# Mutating a minibinder against ribosomal protein L17

The target is 50S ribosomal protein L17 from Candidatus Roizmanbacteria.

Target sequence: MRHRDKKVKFQKGKDANEMLMRKLAVNFLEHGHMVTTEKKAKAIKPFLEKCVNKAKRNAQSDQNVLKRYFVDKRHLEALVTQVAPALKSQTSGYLRLKRLEARGSDGAMMMRVEWAFPVLITWKKEKKAKEAKKPAPKEEVRK

Starting binder: MTIEEVKELIAETEEDIAYYLREIAKLYPGGDPRSVYYTPDGEEKSQAAADAVMNRFFELKDEFHAAQRLLFDLEDELEDLEEAAQ

This is the structural model for those sequences.
């Protein structure tokens, strides 16, 4: 529908920014640190700290919000069961920003975003091999 | 690789994982994250001392995760070899 372009453009703009935050947050959780531009680092730090606070409280409403950002449940489970307990004694300041030298290619101010405390996430091998090998539904049932 | 060789590598990788986890645990005694920034007496460490702890933590964490990825690949290889041997 051509006449809906304006509404879709506003939603896409908001969705594009939210999608960037999701990607940065997932990347950070998987590595425990990341290097990015100053603008992105200053945006992602409060976003991630808010996610940690929600994971620490872990009410149903908090879980619903976190599921919106962390679609892969491995990330959500890691946040609630590993990150939140590791930061249980802290109330704020979960992340720190470290200034780096400007990127030579374009002179952008670069920052490292990292955990301020030792947060170790253990990534378990998913049982996909068992589900990926599940037989054609009808063959096992025939017996 | 043979099934025996893969099993030996799995055992070695599991030992590496255990080693990395022990070294990580040494960085903040008692599991207290505040020990990164404070001495046992409660005095604040220098920024350089705290950075050294966290930089070493990230180094060990990366080695731990690399070892985990290797372990998963070896376990998949073992499964494939055992299936081929049937």
């Amino acid at each position: 529908m051509r006449h809906r372009d304006k509404k879709v453009k506003f939603q896409k703009g908001k969705d594009a920014n939210e999608m960037l935050m999701r990607k940065l947050a997932v990347n950070f959780l998987e590595h425990g640190h990341m290097v990015t531009t100053e603008k992105k680092a200053k945006a992602i730090k409060p976003f991630l700290e808010k996610c940690v606070n929600k994971a620490k409280r872990n009410a149903q409403s908090d879980q619903n919000v976190l599921k919106r950002y962390f679609v892969d449940k491995r990330h959500l489970e890691a946040l609630v069961t590993q990150v939140a307990p590791a930061l249980k004694s802290q109330t704020s300041g979960y992340l720190r920003l470290k200034r780096l030298e400007a990127r030579g290619s374009d002179g952008a101010m670069m920052m490292r975003v990292e955990w301020a405390f030792p947060v170790l996430i253990t990534w378990k091998k998913e049982k996909k091999a068992k589900e990926a090998k599940k037989p054609a539904p009808k063959e096992e049932v025939r017996k | 690789m043979t099934i025996e060789e893969v099993k030996e590598l799995i055992a070695e990788t599991e030992e590496d994982i255990a080693y990395y986890l022990r070294e990580i645990a040494k960085l903040y005694p008692g599991g207290d994250p505040r020990s990164v920034y404070y001495t046992p007496d409660g005095e604040e460490k220098s920024q350089a001392a705290a950075d050294a702890v966290m930089n070493r933590f990230f180094e060990l964490k990366d080695e731990f995760h690399a070892a985990q990825r290797l372990l998963f690949d070896l376990e998949d290889e073992l499964e494939d070899l055992e299936e081929a041997a049937q």

All structures and binding effects here are computed, and confirming them would take experiments.

## Y38R/R69S

The binder's Y38, in a loop, and R69, on helix 3, have no lasting contact with the target. Predicted binding is weaker for this mutant, so the starting design remains the current lead. Neither replacement engages the target, and the contacts leave the loss unexplained.

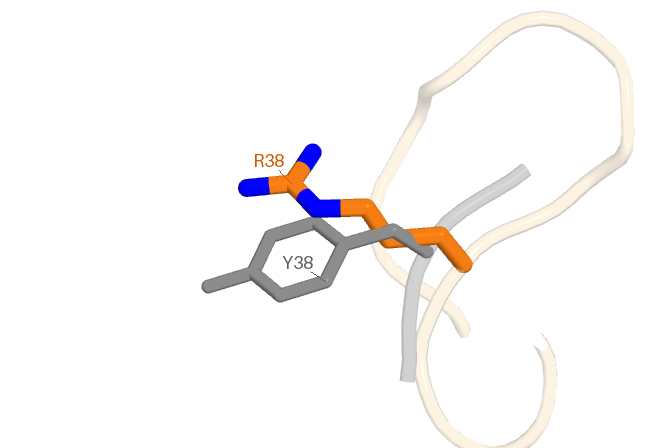
Y38R, with the old side chain gray and the new one orange; target residues, blue in other close-ups, are too distant to appear. The close-ups each come from a single predicted structure, whose polar contacts are dashed; a bond that most other predictions lack is treated as absent in the text.

## Q47E/K61R/Q68H/A84E

On helix 3, K61 hydrogen-bonds to the backbone of target H31 and rests against target L120. Q68 grazes target T122 and W123, while Q47 and A84 have no steady partners.

The calculation favors this mutant, which becomes the current lead. R61 keeps the L120 contact and hydrogen-bonds to the backbone of target G32, despite the nearby positive charge of target R112. H68 remains marginal, the glutamates stay unengaged, and binder Y37 loses its hydrogen bond to target R96. Arginine's broad hydrogen-bonding head may suit this target loop, but its contribution is not isolated.

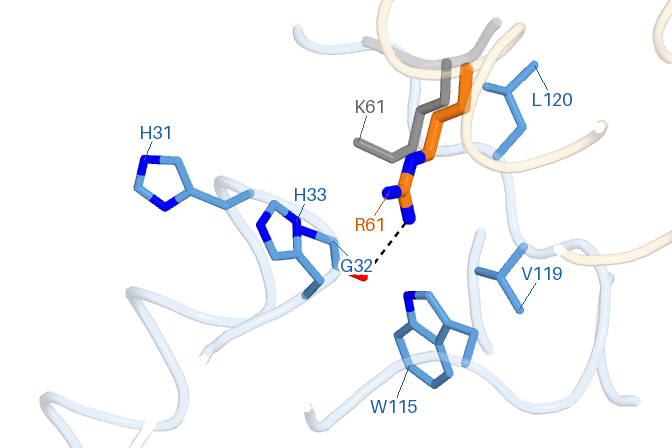
K61R beside target H31, G32 and L120.

## V53F/A85E

Neither V53 nor A85, both on helix 3, consistently touches the target. Predicted binding is stronger, and both mutations carry forward. F53 just reaches target P118, E85 finds no partner, and binder P33 gains contact with target Q90. The larger ring may extend the nonpolar surface around P118, though either mutation could be responsible.

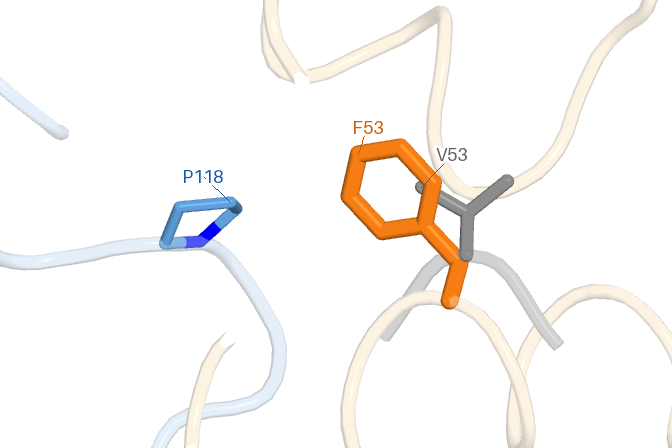
V53F near target P118.

## E44F/F64Y/E77Q

F64, on helix 3, lies against target L120 and T122; loop residue E44 and helical E77 lack stable contacts. This combination is favored by the calculation and becomes the current lead. Y64 preserves the ring's packing and adds a hydrogen bond to target T122. With F44 and Q77 unengaged, the added hydroxyl is a plausible, though unproven, explanation.

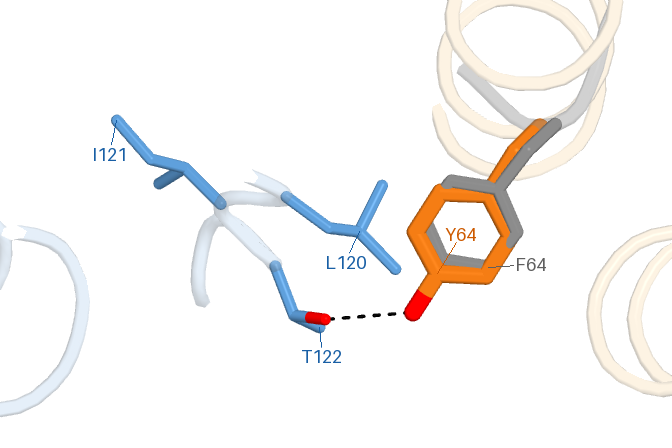
F64Y with target L120, I121 and T122.

## M54Q/F57V/Y64F

On helix 3, M54 nestles against target R96, A116, F117 and P118, and F57 covers target P118, V119 and L120. Y64 contacts target L120 and hydrogen-bonds to T122.

Predicted binding is much weaker, and the mutant cannot be placed reliably. Making position 54 polar, shrinking 57 and removing the hydroxyl at 64 probably undermine this largely hydrophobic patch together.

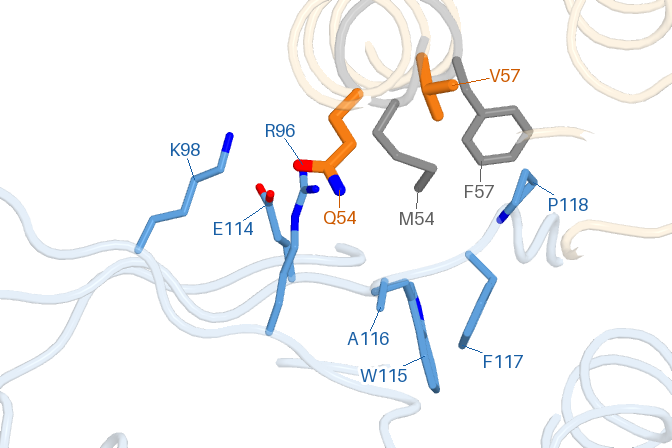
M54Q/F57V overlaid on the current lead's pose, near target R96, A116, F117 and P118.

## E14R/F58Y/Y64F

E14, on helix 1, has no regular partner. On helix 3, F58 leans on target E114 and Y64 hydrogen-bonds to target T122. The calculation strongly disfavors this mutant and finds no dependable bound arrangement. Phenylalanine cannot make Y64's side-chain hydrogen bond, which may contribute, but the mutations' effects are entangled.

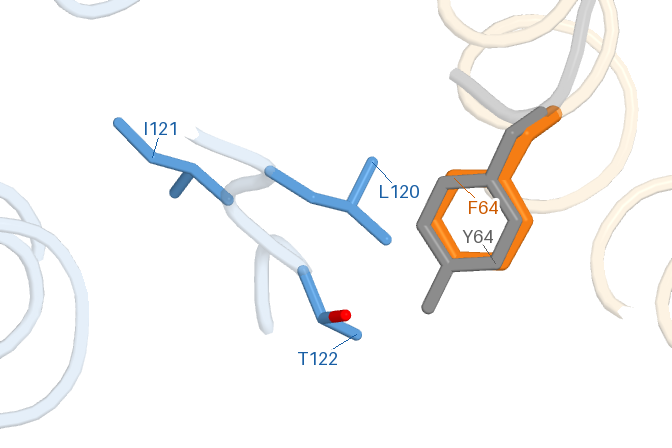
Y64F beside target L120, I121 and T122.

## F58Y/Y64F/H68K

Here F58, against target E114, and Y64, bonded to target T122, change along with H68, which only brushes T122. Predicted binding comes out far weaker.

Y58 hydrogen-bonds to target R96, E114 and the W115 backbone, while binder M54 loses contact with R96. F64 keeps its packing without the hydrogen bond, and K68 remains peripheral. The new polar contacts apparently fail to repay what is lost.

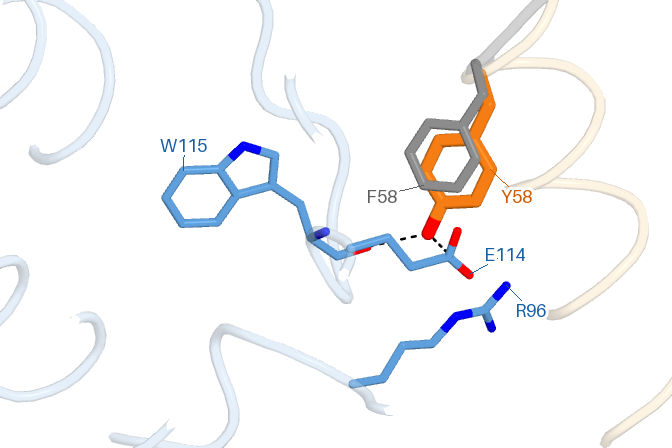
F58Y among target R96, E114 and W115.

## M54Q/F58W/Y64E/E79Q

M54 contacts target R96 and A116 through P118, F58 meets target E114, and Y64 engages target L120 and T122. Farther along helix 3, E79 skims target K125 and K128.

This set is heavily disfavored by the calculation, with no trustworthy complex to inspect. Glutamine and glutamate are probably poor substitutes for nonpolar packing surfaces, and tryptophan may crowd position 58.

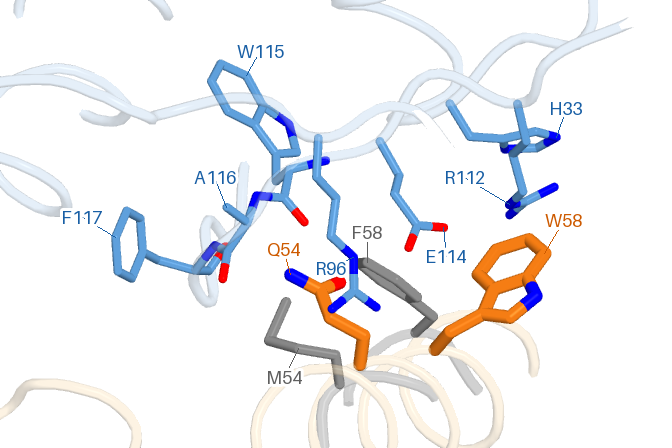
M54Q/F58W superimposed on the current lead's pose, near target R96, E114 and F117.

## F58Y/H68K

This pair alters F58, beside target E114, and H68, lightly touching target T122, while retaining Y64. Predicted binding is weaker than for the current lead.

Y58 hydrogen-bonds to target R96 and the W115 backbone, and K68 stays marginal. Binder M54 and Y64 lose their packing against target R96 and T122, respectively. The loss is smaller than with F58Y/Y64F/H68K, which differs only at 64, supporting a useful role for Y64's hydroxyl.

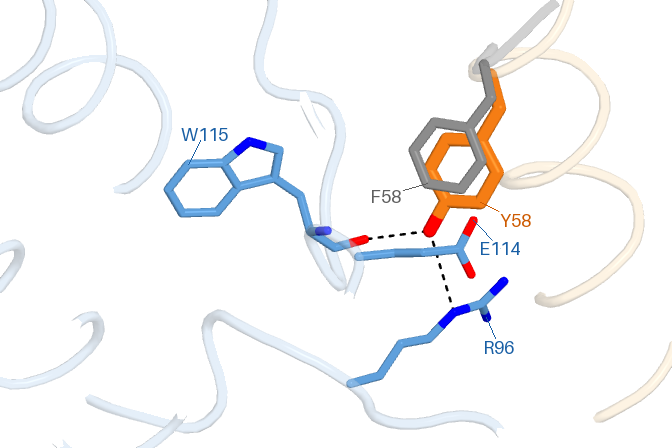
F58Y facing target R96, E114 and W115.

## Y28V/P33I/H65V

Loop residue Y28 touches target P118, and P33, on helix 2, meets target Q90 and F117. H65, on helix 3, hydrogen-bonds to the backbone of target I121. The calculation disfavors the mutant.

V28 still reaches P118, and I33 adds target L87 and P118. However, V65 disengages and binder F53 loses its P118 contact. Valine's side chain cannot hydrogen-bond, a cost that may outweigh the extra packing.

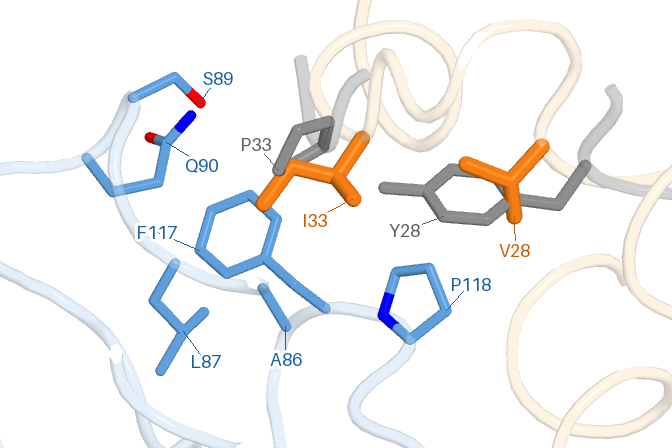
P33I/Y28V near target L87, Q90, F117 and P118.

## Y28I/R61Q

Y28 sits against target P118, while R61 contacts target L120 and bonds to the G32 backbone. The result is weaker predicted binding.

I28 retains P118; Q61 retains L120 but bonds to the backbone of target I121 instead. Binder F58 and D62 gain target H33, and binder H65 gains target W123, while binder P33 and M54 lose target Q90 and R96, respectively. Removing the positive charge near target R112 apparently does not compensate for this rearrangement.

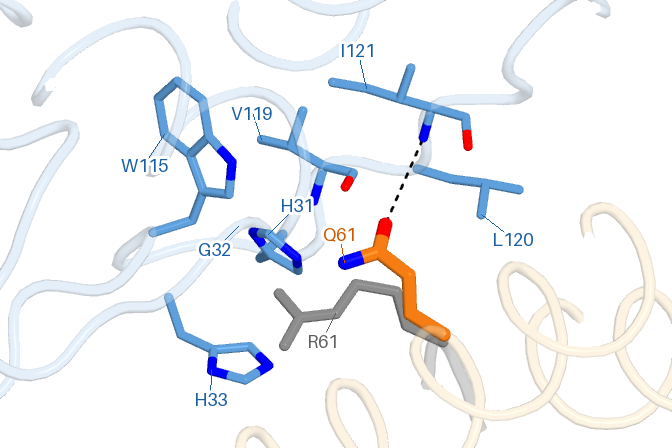
R61Q with target G32, L120 and I121.

## R34K/F72H

R34, on helix 2, grazes target Q90, and F72, on helix 3, lies along target K124 and K125. Predicted binding is much weaker, leaving the binder's placement uncertain. Lysines have nonpolar stems, which a phenyl ring may cover better than the smaller, more polar histidine, although R34K could also contribute.

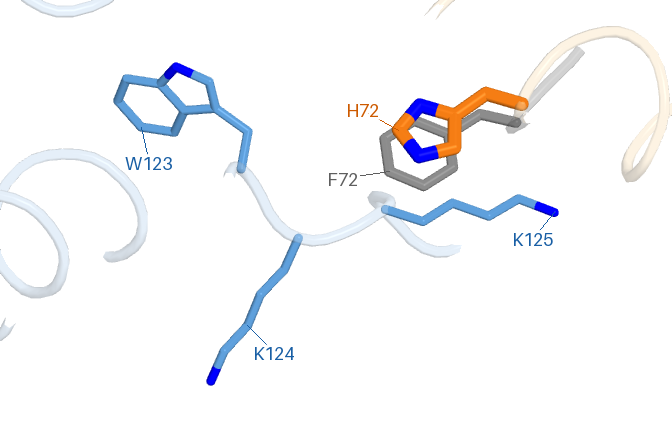
F72H overlaid on the current lead's pose, beside target W123, K124 and K125.

## Y28P/F58Y

Y28 and F58 contact target P118 and E114, respectively. The calculation strongly disfavors this pair of mutations.

P28 no longer holds the target, and binder P33 loses target Q90. Y58 keeps E114 and bonds to the target's W115 backbone, while binder R61 gains a salt bridge to target E114. Proline may distort the binder loop as well as remove packing, adding to any cost of F58Y.

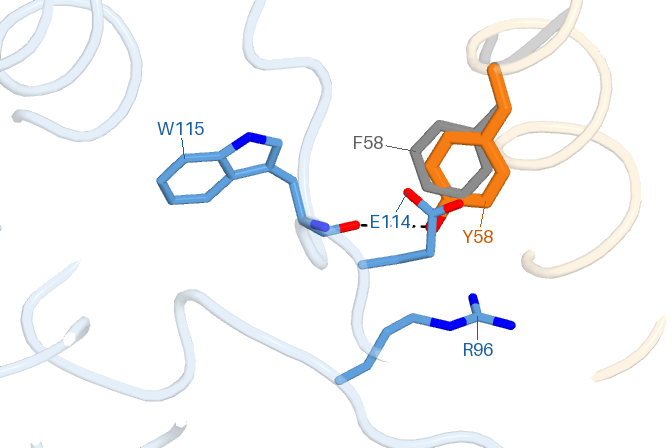
F58Y next to target R96, E114 and W115.

## Y38R/F72D

Y38 has no steady partner, whereas F72 rests on target K124 and K125. Predicted binding is far weaker, and no reliable binding mode emerges. Aspartate might seem a natural match for lysines, but this spot may need the ring's nonpolar surface more than a charge. Y38R prevents a clean attribution.

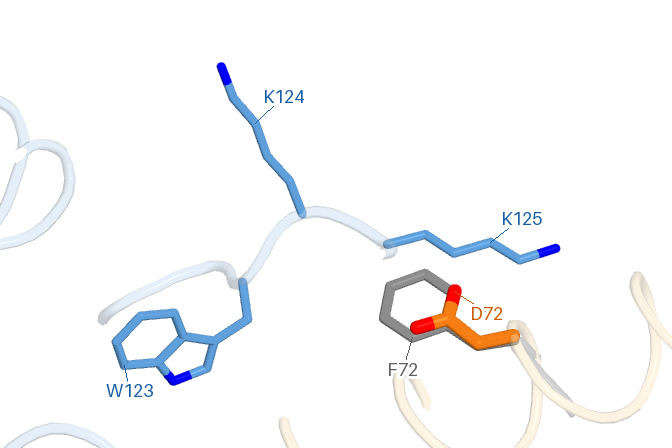
F72D placed on the current lead's pose, near target W123, K124 and K125.

## R61Y/F72M/D76R/E83A

R61 engages target G32 and L120, and F72 covers target K124 and K125. Toward the end of helix 3, D76 and E83 form salt bridges with target K125 and K130, respectively.

The calculation disfavors this mutant, and the binder shifts. Y61 hydrogen-bonds to target W123 and the E30 backbone, M72 holds only K125, and R76 and A83 disengage. Binder L21 and F58 gain packing, but binder Y64 loses its L120 contact and T122 hydrogen bond. Giving up acidic residues beside the target's lysines probably contributes.

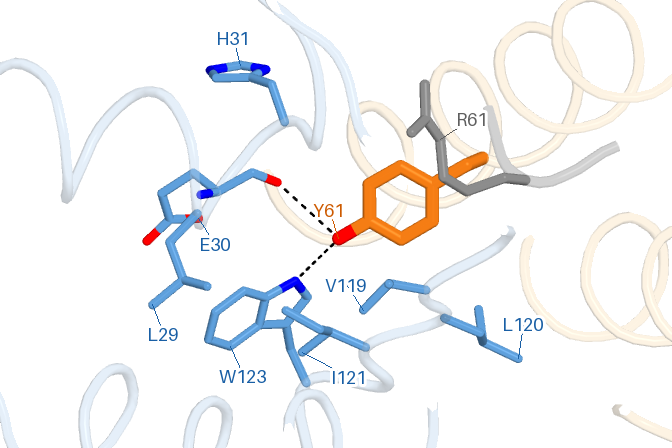
R61Y among target E30, H31, L120 and W123.

## Y38R/F58Y

Y38 lacks lasting contacts, and F58 adjoins target E114. Predicted binding is much weaker, with no credible bound structure. Each mutation has appeared in a mutant with a smaller loss, so their costs may accumulate, but no contacts are available to explain how.

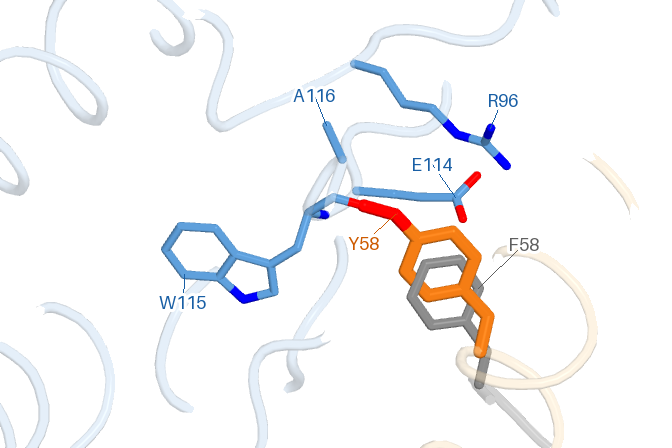
F58Y near target R96, E114, W115 and A116.

## D51I/Y64P/D80T

On helix 3, D51 and D80 form salt bridges with target R96 and K128, respectively, while Y64 engages target L120 and T122. This mutant is strongly disfavored by the calculation, and its position is unresolved. Likely causes are the missing negative charges, the lost ring and a proline that disrupts the main binding helix.

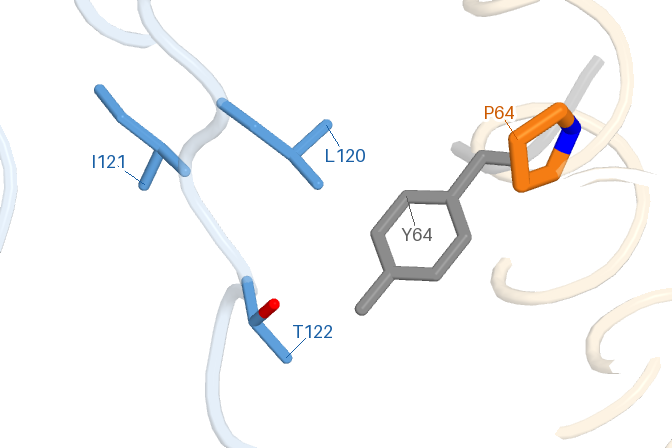
Y64P superimposed on the current lead's pose, beside target L120, I121 and T122.

## The final design and what the target wants

The best design carries E44F/Q47E/V53F/K61R/F64Y/Q68H/E77Q/A84E/A85E, and its predicted binding is much stronger than the starting design's, with a confidently modelled interface.

Final binder: MTIEEVKELIAETEEDIAYYLREIAKLYPGGDPRSVYYTPDGEFKSEAAADAFMNRFFELRDEYHAAHRLLFDLEDQLEDLEEEEQ

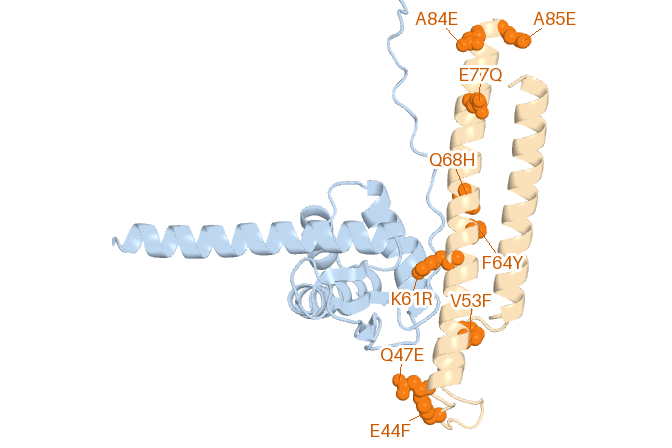
The final complex, with the target pale blue, the binder pale orange and mutated side chains as orange spheres.

The predictions favor hydrophobic and aromatic coverage of the target loop from A116 to L120. Binder M54 and F57 sit at its center, supported by I24, Y28, P33, V36, Y37 and F53. Around this patch, the preferred design hydrogen-bonds through Y37, R61 and H65 to the target backbone at A116, G32 and I121, and through Y64 to target T122. The tyrosine at 64 has the most direct support.

Along the target's lysine-rich stretch, the calculations favor keeping binder F72 against target K124 and K125, with acidic E75, D76, D80 and E83 pairing with target K125, K128 and K130. Binder D51 similarly complements target R96.

The predictions disfavor mutants that make 54 or 72 polar, shrink 57, remove these acidic partners, or put proline at 28 or 64, although all those changes come with others. They also favor retaining F58: every mutant with tyrosine there fares worse, even when it gains hydrogen bonds.